# Antibody Fv variants against ribosomal protein bL12

The target was large ribosomal subunit protein bL12 from Pseudomonas aeruginosa.

Target sequence: MALTNEDIINAVSEMSVMQVVELIKAMEEKFGVTAAAATVAAAGPAAAAAEEQTEFTIVLAEAGDKKVNVIKVVRELTGLGLKEAKAVVDGAPGVVKEGASKEEAEAAKKALEEAGAKVELK

Starting Fv, with VH and VL each numbered sequentially: VH: QVQLVQSGAEVKKPGASVKVSCKAFGYTFTDHNIHWVRQAPGQGLEWVGWIFDDDGYARYAQKFQGRVTMTRDTSISTAYMELSRLRSDDTAVYYCARQALPTSWYFDSWGQGTMVTVSS VL: DIQMTQSPSSVSASVGDRVTIACQASQYISNKLNWYQQRPGKAPQLLIYKASNLQSGVPSRFSGSGSGTDFTLTINSLQPEDFATYYCQQGDSFPLTFGGGTKLEIK

Computed backbone of the complex, before any changes:
């Protein structure tokens, strides 16, 4: 019986984050490529959440009354130009940055909240 | 062809200041941030800080806070780094480097470097 | 601050050899690891960005791999112009930090 793509996807979705990491390392060795993006996509969200999250999305929930200060922090977090950073802040709620480490995300949340924003880490 | 051209070597005494320039060619200067990185003789690379070329807002590594000022003049596509209260361990080659893209902190173009020697 | 540990600090090799250089981050940085080449007396030049992407104009004998905390630069079939110092740099968190460098010398 041929193994379908859906069968493979279902099997991987039941694996822990560490099991997926080991599978990706084996695939990288076998195929001679890096699959870091696939590792993130293959890790089941619910299982990964139980084992300590390593990447965070910084969400600006509310900009608050001091938007200029929030814009400065967004620029420091993202490297965006002034117009682009202002658009992020004016468009709250919205994503500021994806793929942040735990330490980066906590520092970013603190800095944005000190500037007057409301922030969620997802 | 992107190019960053820095000012020439400087010899300074302890306590003095130095201002290094970095002129950009081949791209829209305000579209890319400029970072400064230094390298002491025989040593590795150390990040000093960055400047937003669009409005001149700058941030510095904690080690240099209070002694470094980064500025720019958009009319001549030039970034500057000024380091004050020089001491002998500031002797290094100072590089300007262009940030390739927003949210991607890697440097796709470097200046040729400016040797700053601090000696009594 | 994220500490970047490179190994080895130096390596001697011959033209035509394959060399690998390791870089380890003190915390998870995803794929946000960049490699630079610095020839003696010259500025650094970008080789690899975001772990595995070859910069335009860099020969295909250079490749990068890794994610998370462990990264590798590989040079296949060394050429005379490859004898230089190589630096990794993390692009995840400020302050941006570099590895201590790996000096590649002719045997």
């Amino acid at each position: 019986m041929a193994l379908t793509n859906e069968d493979i996807i279902n099997a991987v979705s039941e694996m822990s984050v560490m099991q997926v990491v080991e599978l990706i390392k084996a695939m990288e060795e076998k195929f001679g490529v890096t699959a870091a993006a696939a590792t993130v996509a293959a890790a089941g969200p619910a299982a990964a959440a139980a084992e300590e999250q390593t990447e965070f999305t910084i969400v600006l929930a509310e900009a608050g009354d001091k938007k200029v200060n929030v814009i400065k922090v967004v620029r420091e977090l993202t490297g965006l130009g002034l117009k682009e950073a202002k658009a992020v802040v004016d468009g709250a709620p919205g994503v500021v940055k994806e793929g942040a480490s735990k330490e980066e995300a906590e520092a970013a949340k603190k800095a944005l909240e000190e500037a007057g924003a409301k922030v969620e880490l997802k | 062809q992107v190019q960053l051209v820095q000012s020439g070597a400087e010899v300074k005494k302890p306590g003095a200041s130095v201002k290094v320039s970095c002129k950009a060619f081949g791209y829209t200067f305000t579209d890319h941030n400029i970072h400064w990185v230094r390298q002491a003789p025989g040593q590795g690379l150390e990040w000093v800080g960055w400047i937003f070329d669009d409005d001149g807002y700058a941030r510095y590594a904690q080690k240099f806070q209070g002694r470094v000022t980064m500025t720019r003049d958009t009319s001549i596509s030039t970034a500057y780094m000024e380091l004050s209260r020089l001491r002998s361990d500031d002797t290094a080659v100072y590089y300007c480097a262009r940030q390739a893209l927003p949210t991607s902190w890697y440097f796709d173009s470097w200046g040729q470097g400016t040797m700053v020697t601090v000696s009594s | 601050d994220i500490q970047m540990t490179q190994s080895p600090s130096s390596v001697s090799a011959s033209v035509g050899d394959r060399v690998t250089i390791a870089c380890q981050a003190s915390q998870y940085i995803s794929n946000k690891l960049n490699w630079y080449q610095q020839r003696p007396g010259k500025a650094p030049q970008l080789l690899i960005y975001k772990a595995s992407n070859l910069q335009s104009g860099v020969p295909s004998r250079f490749s990068g791999s890794g994610s998370g905390t462990d990264f590798t630069l590989t040079i296949n079939s060394l050429q005379p112009e490859d004898f230089a110092t190589y630096y990794c740099q993390q692009g995840d968190s400020f302050p941006l930090t570099f590895g201590g460098g790996t000096k590649l010398e002719i045997k």

All structures and effects on binding described here were computed predictions, not measurements.

## Round 1: VL D92→S

VL D92, in CDR-L3, sat near another negative charge, the target's E104. The predicted effect of changing it to serine was a looser hold on the target. The variant could not be placed reliably, so its contacts did not explain why removing an apparent repulsion hurt. The starting design was retained.

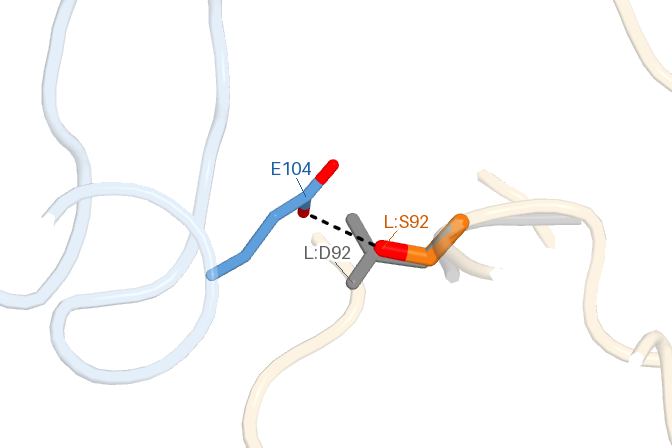
VL D92→S near target E104, with the old binder laid onto the new pose, the old side chain in gray, the new in orange and the target in blue. These views use one predicted model apiece and draw its polar contacts as dashes; some don't hold up in repeat predictions, and the text doesn't count them.

## Round 2: VH Y57→R

VH Y57, in CDR-H2, lay against E76 on a target helix and hydrogen-bonded to it. Modeling suggested that arginine here greatly loosened binding relative to the starting design, and the edit was dropped. No dependable pose emerged. Although arginine could in principle pair with E76, the target's nearby K72 and R75 may have repelled it.

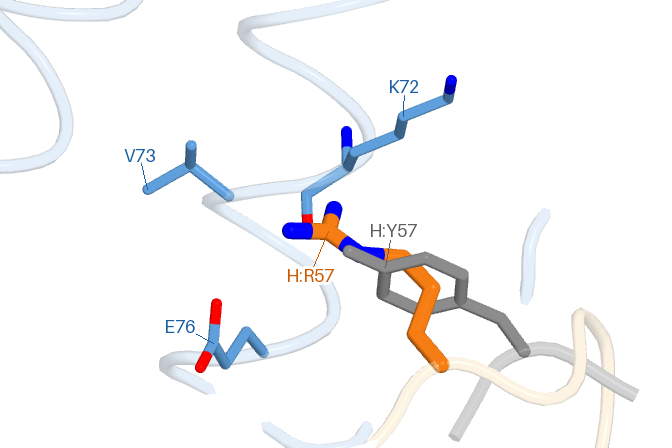
VH Y57→R with target K72, V73 and E76.

## Round 3: VH P102→L

VH P102, in CDR-H3, rested against L80 in a target loop. When leucine was introduced, the predicted complex was weaker, and proline stayed. The binding geometry became uncertain. Proline restricts the backbone, so it may have held CDR-H3 in a shape that leucine could not maintain.

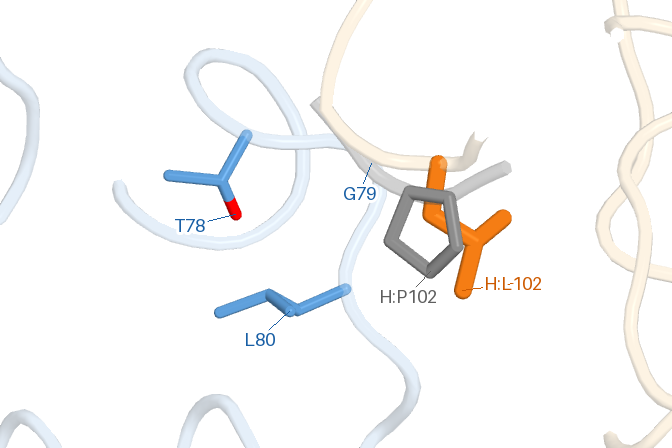
VH P102→L with target T78, G79 and L80.

## Round 4: VH W105→Y

VH W105, also in CDR-H3, contacted the target's T78 at the end of a helix. With tyrosine in its place, the Fv was predicted to bind less tightly, and the edit was set aside. No pose was convincing enough to supply contacts, but one possibility was that tyrosine's hydroxyl was poorly accommodated.

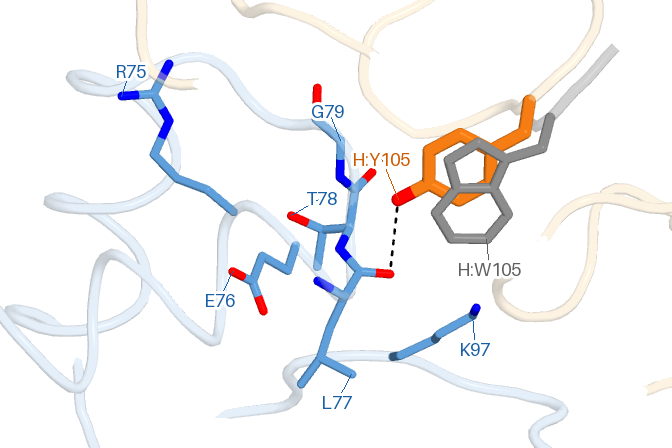
VH W105→Y with target R75 through G79 and K97.

## Round 5: VH T103→R and VL D92→S

VH T103 lay against the target's T78, their backbones joined by a hydrogen bond, while VL D92 was near target E104. Benchmarked against the starting design, the variant with arginine and serine at these respective positions ranked slightly higher for predicted binding. It became the best design so far.

VH R103 preserved the T78 contacts, reached target L80 and hydrogen-bonded to the backbone of target V96. VL S92 hydrogen-bonded to target E104 and, through its own backbone, to target K97. VL K32 gained a bond to the target's E98 backbone, while VL Q27 lost its bond to target E103. Since serine alone had fared worse, arginine probably made the pair favorable, perhaps by spanning the gap between the target's helix and strand.

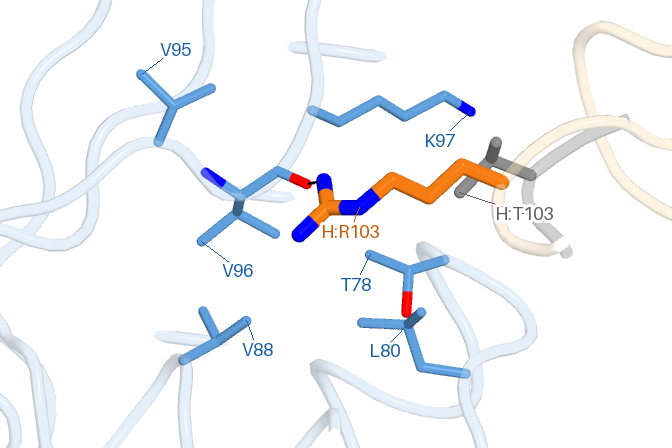
VH T103→R with target T78, L80, V88 and V95 through K97.

## Round 6: VH D54→V and VL S92→Y

VH D54 formed a salt bridge with target R75 and a hydrogen bond to the target's L82 backbone. VL S92 bonded to target K97 and E104. With valine and tyrosine substituted respectively, predicted binding went down sharply, and neither edit was kept. The Fv had no well-defined placement. Valine could not reproduce aspartate's polar contacts, and tyrosine may have been too bulky, but their effects could not be separated.

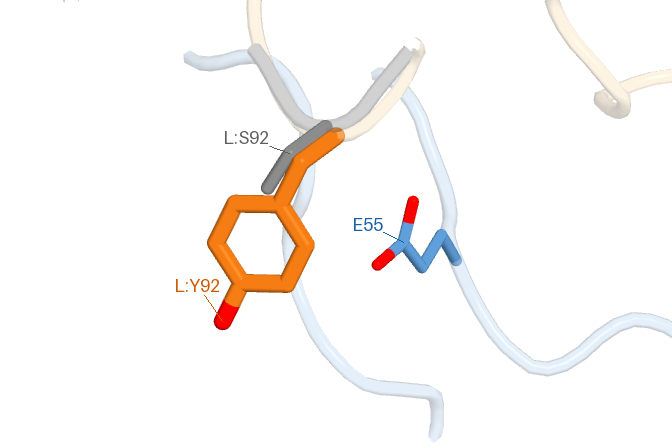
VL S92→Y near target E55, with the old binder laid onto the new pose.

## Round 7: VH R103→V and VL F94→R

VH R103 engaged target T78, L80 and V96, whereas VL F94 only grazed target E76. Changing the first to valine and the second to arginine left the predicted hold about the same, so the best design so far stood.

VH V103 kept the backbone bond to T78, lost L80 and V96, and met target E14, M15 and S16. VL R94 hydrogen-bonded to the backbone of target E76 and L77 but approached the target's positive K97. Gains and losses may have canceled.

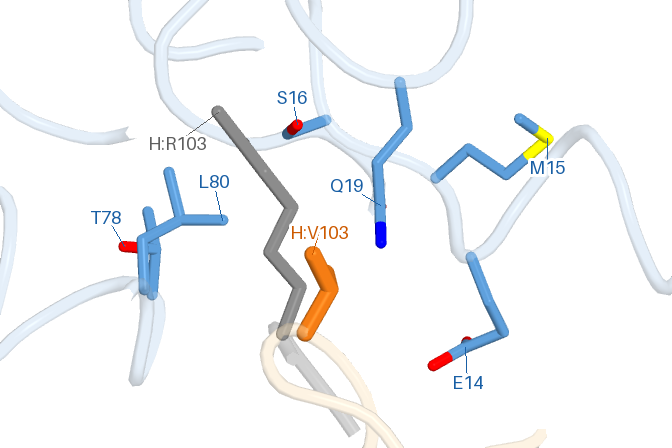
VH R103→V with target E14, M15, S16, Q19, T78 and L80, the old binder overlaid on the new pose.

## Round 8: VH W105→F

In the best design so far, VH W105 covered target L77, T78 and G79. The modeled complex suggested that phenylalanine here tightened binding greatly, and the edit was carried forward.

VH F105 touched T78 and G79 without adding a partner, so contacts alone did not explain the gain. A compact, wholly nonpolar ring may have fitted the helix end better than tryptophan or tyrosine, although tyrosine had been tried in a different background.

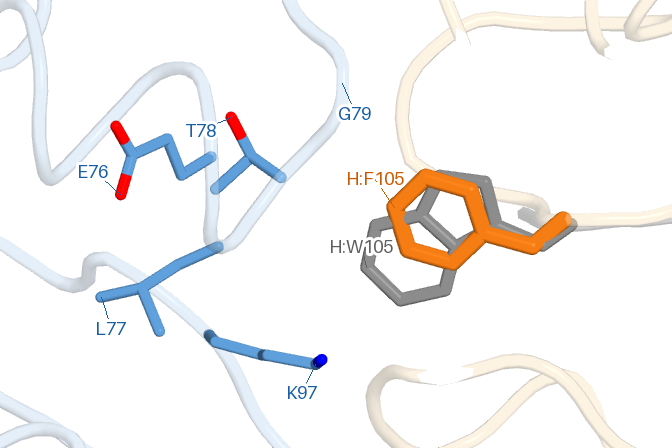
VH W105→F with target E76 through G79 and K97.

## Round 9: VH Y57→D and VH R103→Y

VH Y57 lay across target K72 and E76, hydrogen-bonding to the latter, and VH R103 spanned target T78, L80 and V96. When aspartate and tyrosine were introduced respectively, the computed complex was weaker, and both edits were discarded.

VH D57 formed a salt bridge with K72 but lost E76, and VH R59 now sat near the like charge of K72. VH Y103 retained arginine's contacts and added target K97. Loss of the ring at VH 57 therefore seemed the likelier cause, though neither edit was tested alone.

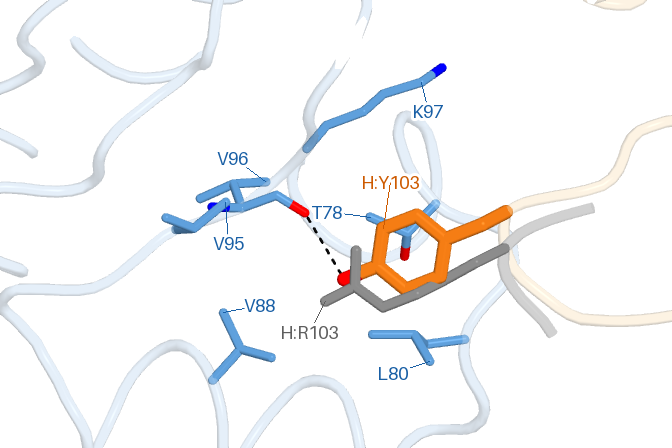
VH R103→Y with target T78, L80, V88 and V95 through K97.

## Round 10: VL F94→K

VL F94, in CDR-L3, made only glancing contact with target E76. With lysine there, the modeled Fv appeared to bind more tightly, and this became the best design so far.

VL K94 hydrogen-bonded to the E76 backbone. Carbonyls near a helix's C-terminal end often lack partners, which probably suited a flexible, positive donor. Arginine had reached the same backbone in round 7, where a second edit obscured its effect.

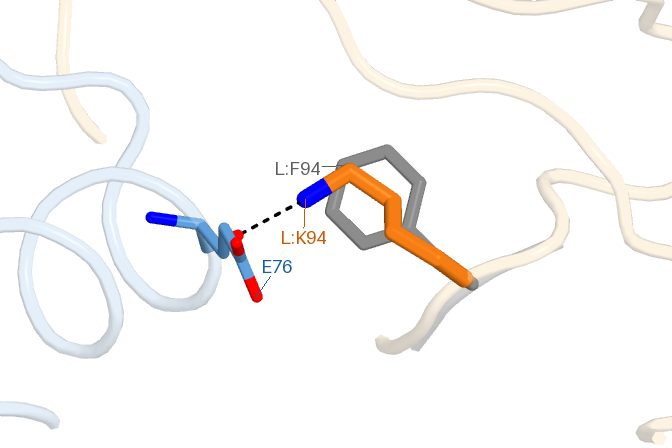
VL F94→K with target E76.

## Round 11: VH D54→S

VH D54 paired with target R75 and bonded to the target's L82 backbone. Against the best design so far, the serine variant ranked lower for predicted binding and was not kept.

VH S54 scarcely reached R75 and made neither bond. Elsewhere, VH F52 and VH Y57 gained contact with target G81 and R75 respectively, while VL Y28 lost target T54. Serine apparently lacked the charge and reach this site favored, consistent with the valine variant of round 6.

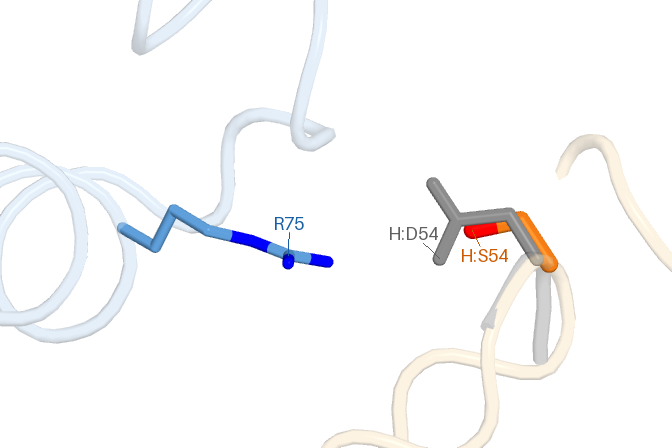
VH D54→S near target R75, with the old binder laid onto the new pose.

## Round 12: VH N33→H

VH N33, in CDR-H1, hydrogen-bonded to the backbone of target G79. With histidine, predicted binding went down, so asparagine remained.

VH H33 kept that bond, but VH D54 lost its bond to the target's L82 backbone. The larger ring may have shifted the fit against this target loop, at a cost that added packing elsewhere did not repay.

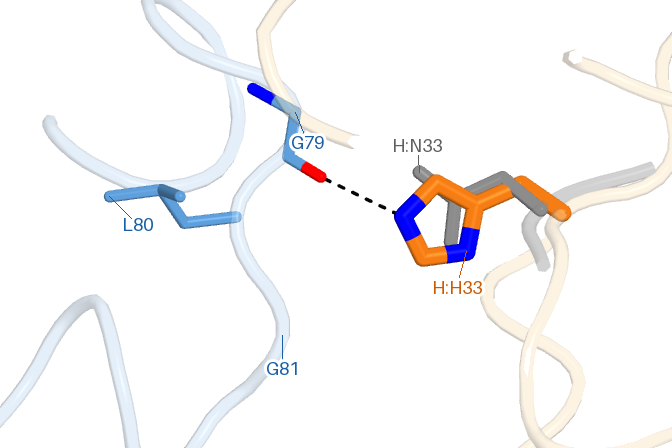
VH N33→H with target G79, L80 and G81.

## Round 13: VH Y57→R

VH Y57, resting on target K72 and E76 and hydrogen-bonded to E76, was again changed to arginine, now in the updated background. The predicted effect was a far looser hold, and tyrosine stayed.

VH R57 touched K72 but lost E76, and its charge lay close to both K72 and R75 of the target. This supported the repulsion proposed in round 2. Since the aspartate variant had also fared worse, a neutral aromatic ring seemed better suited to this patch of mixed charge.

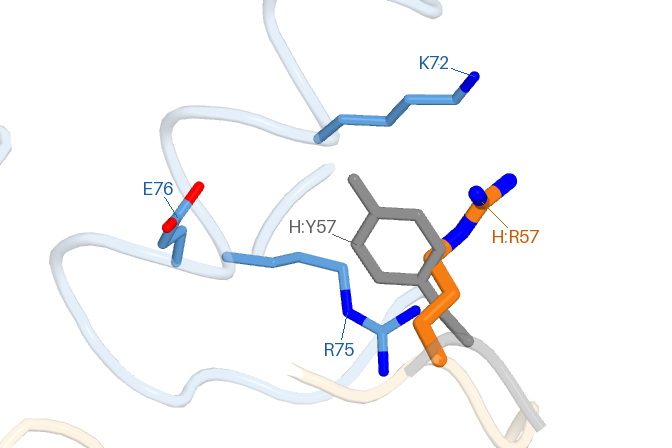
VH Y57→R with target K72, R75 and E76.

## Round 14: VH W50→S and VL Q27→Y

VH W50, in CDR-H2, pressed against target E76 and G79, and VL Q27, in CDR-L1, hydrogen-bonded to target S101. Modeling suggested that serine and tyrosine at these respective positions greatly loosened binding, and both were dropped. The arrangement of the complex was uncertain. Removing the broad indole plausibly left a gap, but the VL edit could also have contributed.

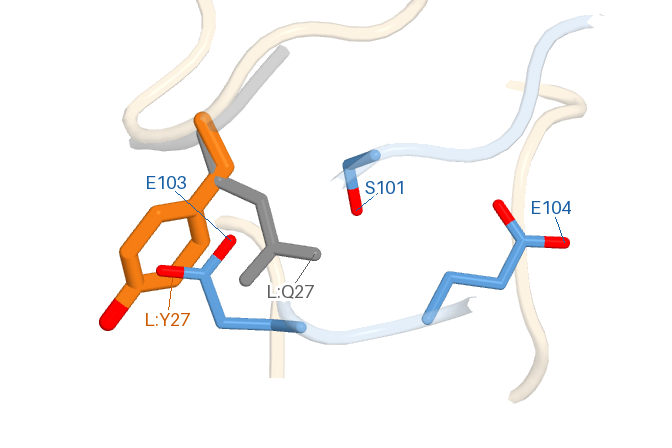
VL Q27→Y with target S101, E103 and E104.

## Round 15: VH D55→R

VH D55, like its neighbor VH D54, formed a salt bridge with target R75. When arginine was introduced, the predicted complex was much weaker, and the edit was rejected. No trustworthy pose was obtained, but reversing the charge probably turned attraction to R75 into repulsion.

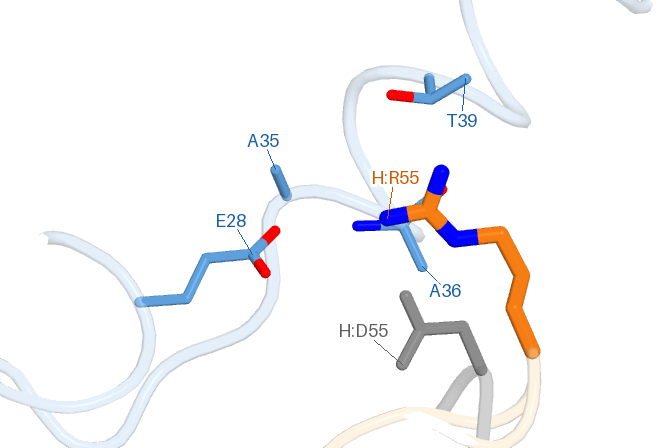
VH D55→R with target E28, A35, A36 and T39, the old binder overlaid on the new pose.

## Round 16: VH S104→G

VH S104, in CDR-H3, had no consistent contact with the target. With glycine there, the Fv was expected to bind less tightly, and serine was retained.

VH G104 just brushed target T78. Hydrogen bonds appeared elsewhere, but VH F52, VH Y57 and VH R59 lost packing against target L80, K72 and E76 respectively. The local contacts offered no explanation, though glycine may have made the loop too flexible.

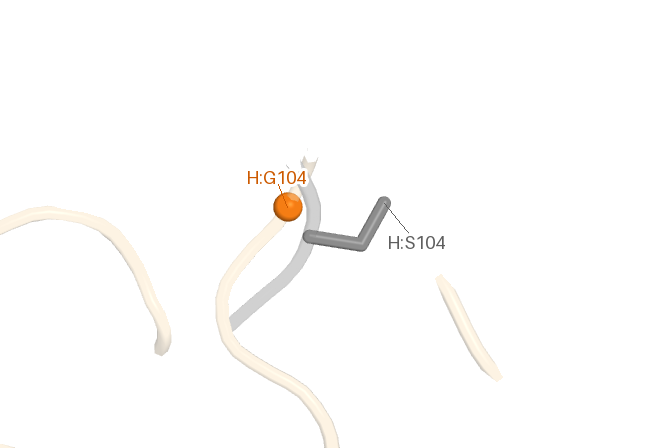
VH S104→G, with no target residue close enough to be drawn.

## Round 17: VH W50→Y

VH W50 lay against target E76 and G79. Compared with the best design so far, the tyrosine variant ranked far lower for predicted binding and was not adopted.

VH Y50 only skimmed target R75 and E76, and VH Y57 lost its contact with target K72 and its hydrogen bond to E76. Tryptophan's larger ring probably both filled this space and supported the surrounding contacts, in keeping with round 14.

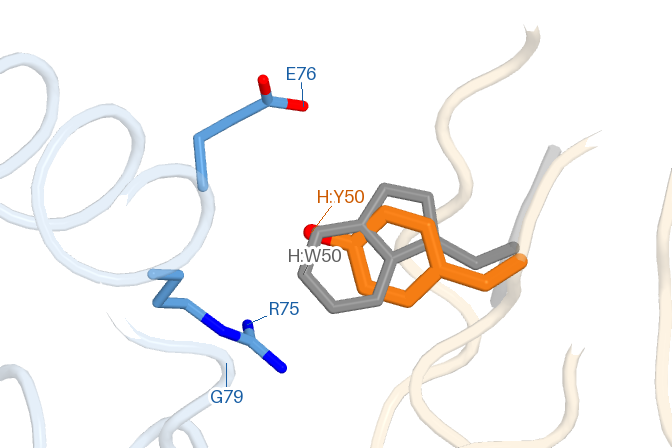
VH W50→Y with target R75, E76 and G79.

## What the predictions favored

The best design overall came from round 10 and carried VH T103→R, VH W105→F, VL D92→S and VL F94→K. Its predicted binding was far better than that of the starting design, and its interface was modeled with confidence.

Final Fv: VH: QVQLVQSGAEVKKPGASVKVSCKAFGYTFTDHNIHWVRQAPGQGLEWVGWIFDDDGYARYAQKFQGRVTMTRDTSISTAYMELSRLRSDDTAVYYCARQALPRSFYFDSWGQGTMVTVSS VL: DIQMTQSPSSVSASVGDRVTIACQASQYISNKLNWYQQRPGKAPQLLIYKASNLQSGVPSRFSGSGSGTDFTLTINSLQPEDFATYYCQQGSSKPLTFGGGTKLEIK

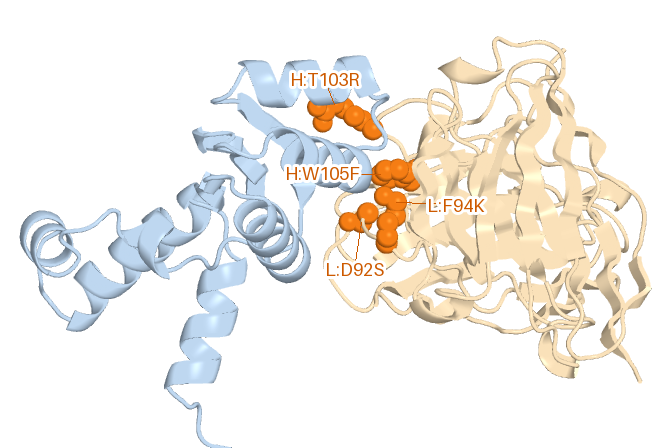
The whole final complex, with the target in pale blue, the binder in pale orange and side chains that differ from the start as orange spheres.

The predictions favored a binder centered on the target's helix end and adjoining loop, from K72 to L82. In CDR-H2, this meant aspartates at VH 54 and VH 55 for target R75, a broad tryptophan at VH 50 against target E76 and G79, and a tyrosine at VH 57 that could both pack and hydrogen-bond. VH F52 and VH R59 also contacted this region but were never varied.

Phenylalanine at VH 105, against target L77 through G79, gave the largest predicted gain. The target's backbone was best served by polar side chains: a compact asparagine at VH 33 for G79, lysine at VL 94 for E76 and, less certainly, arginine at VH 103 for V96. Serine at VL 92 was favored only in combination with that arginine.

The predictions argued against positive charge at VH 55 or VH 57, loss of the acid at VH 54, a smaller side chain at VH 50, histidine at VH 33 and tyrosine at VH 105. They also favored keeping VH P102 and VH S104, which may have mattered more for loop shape than for direct contact.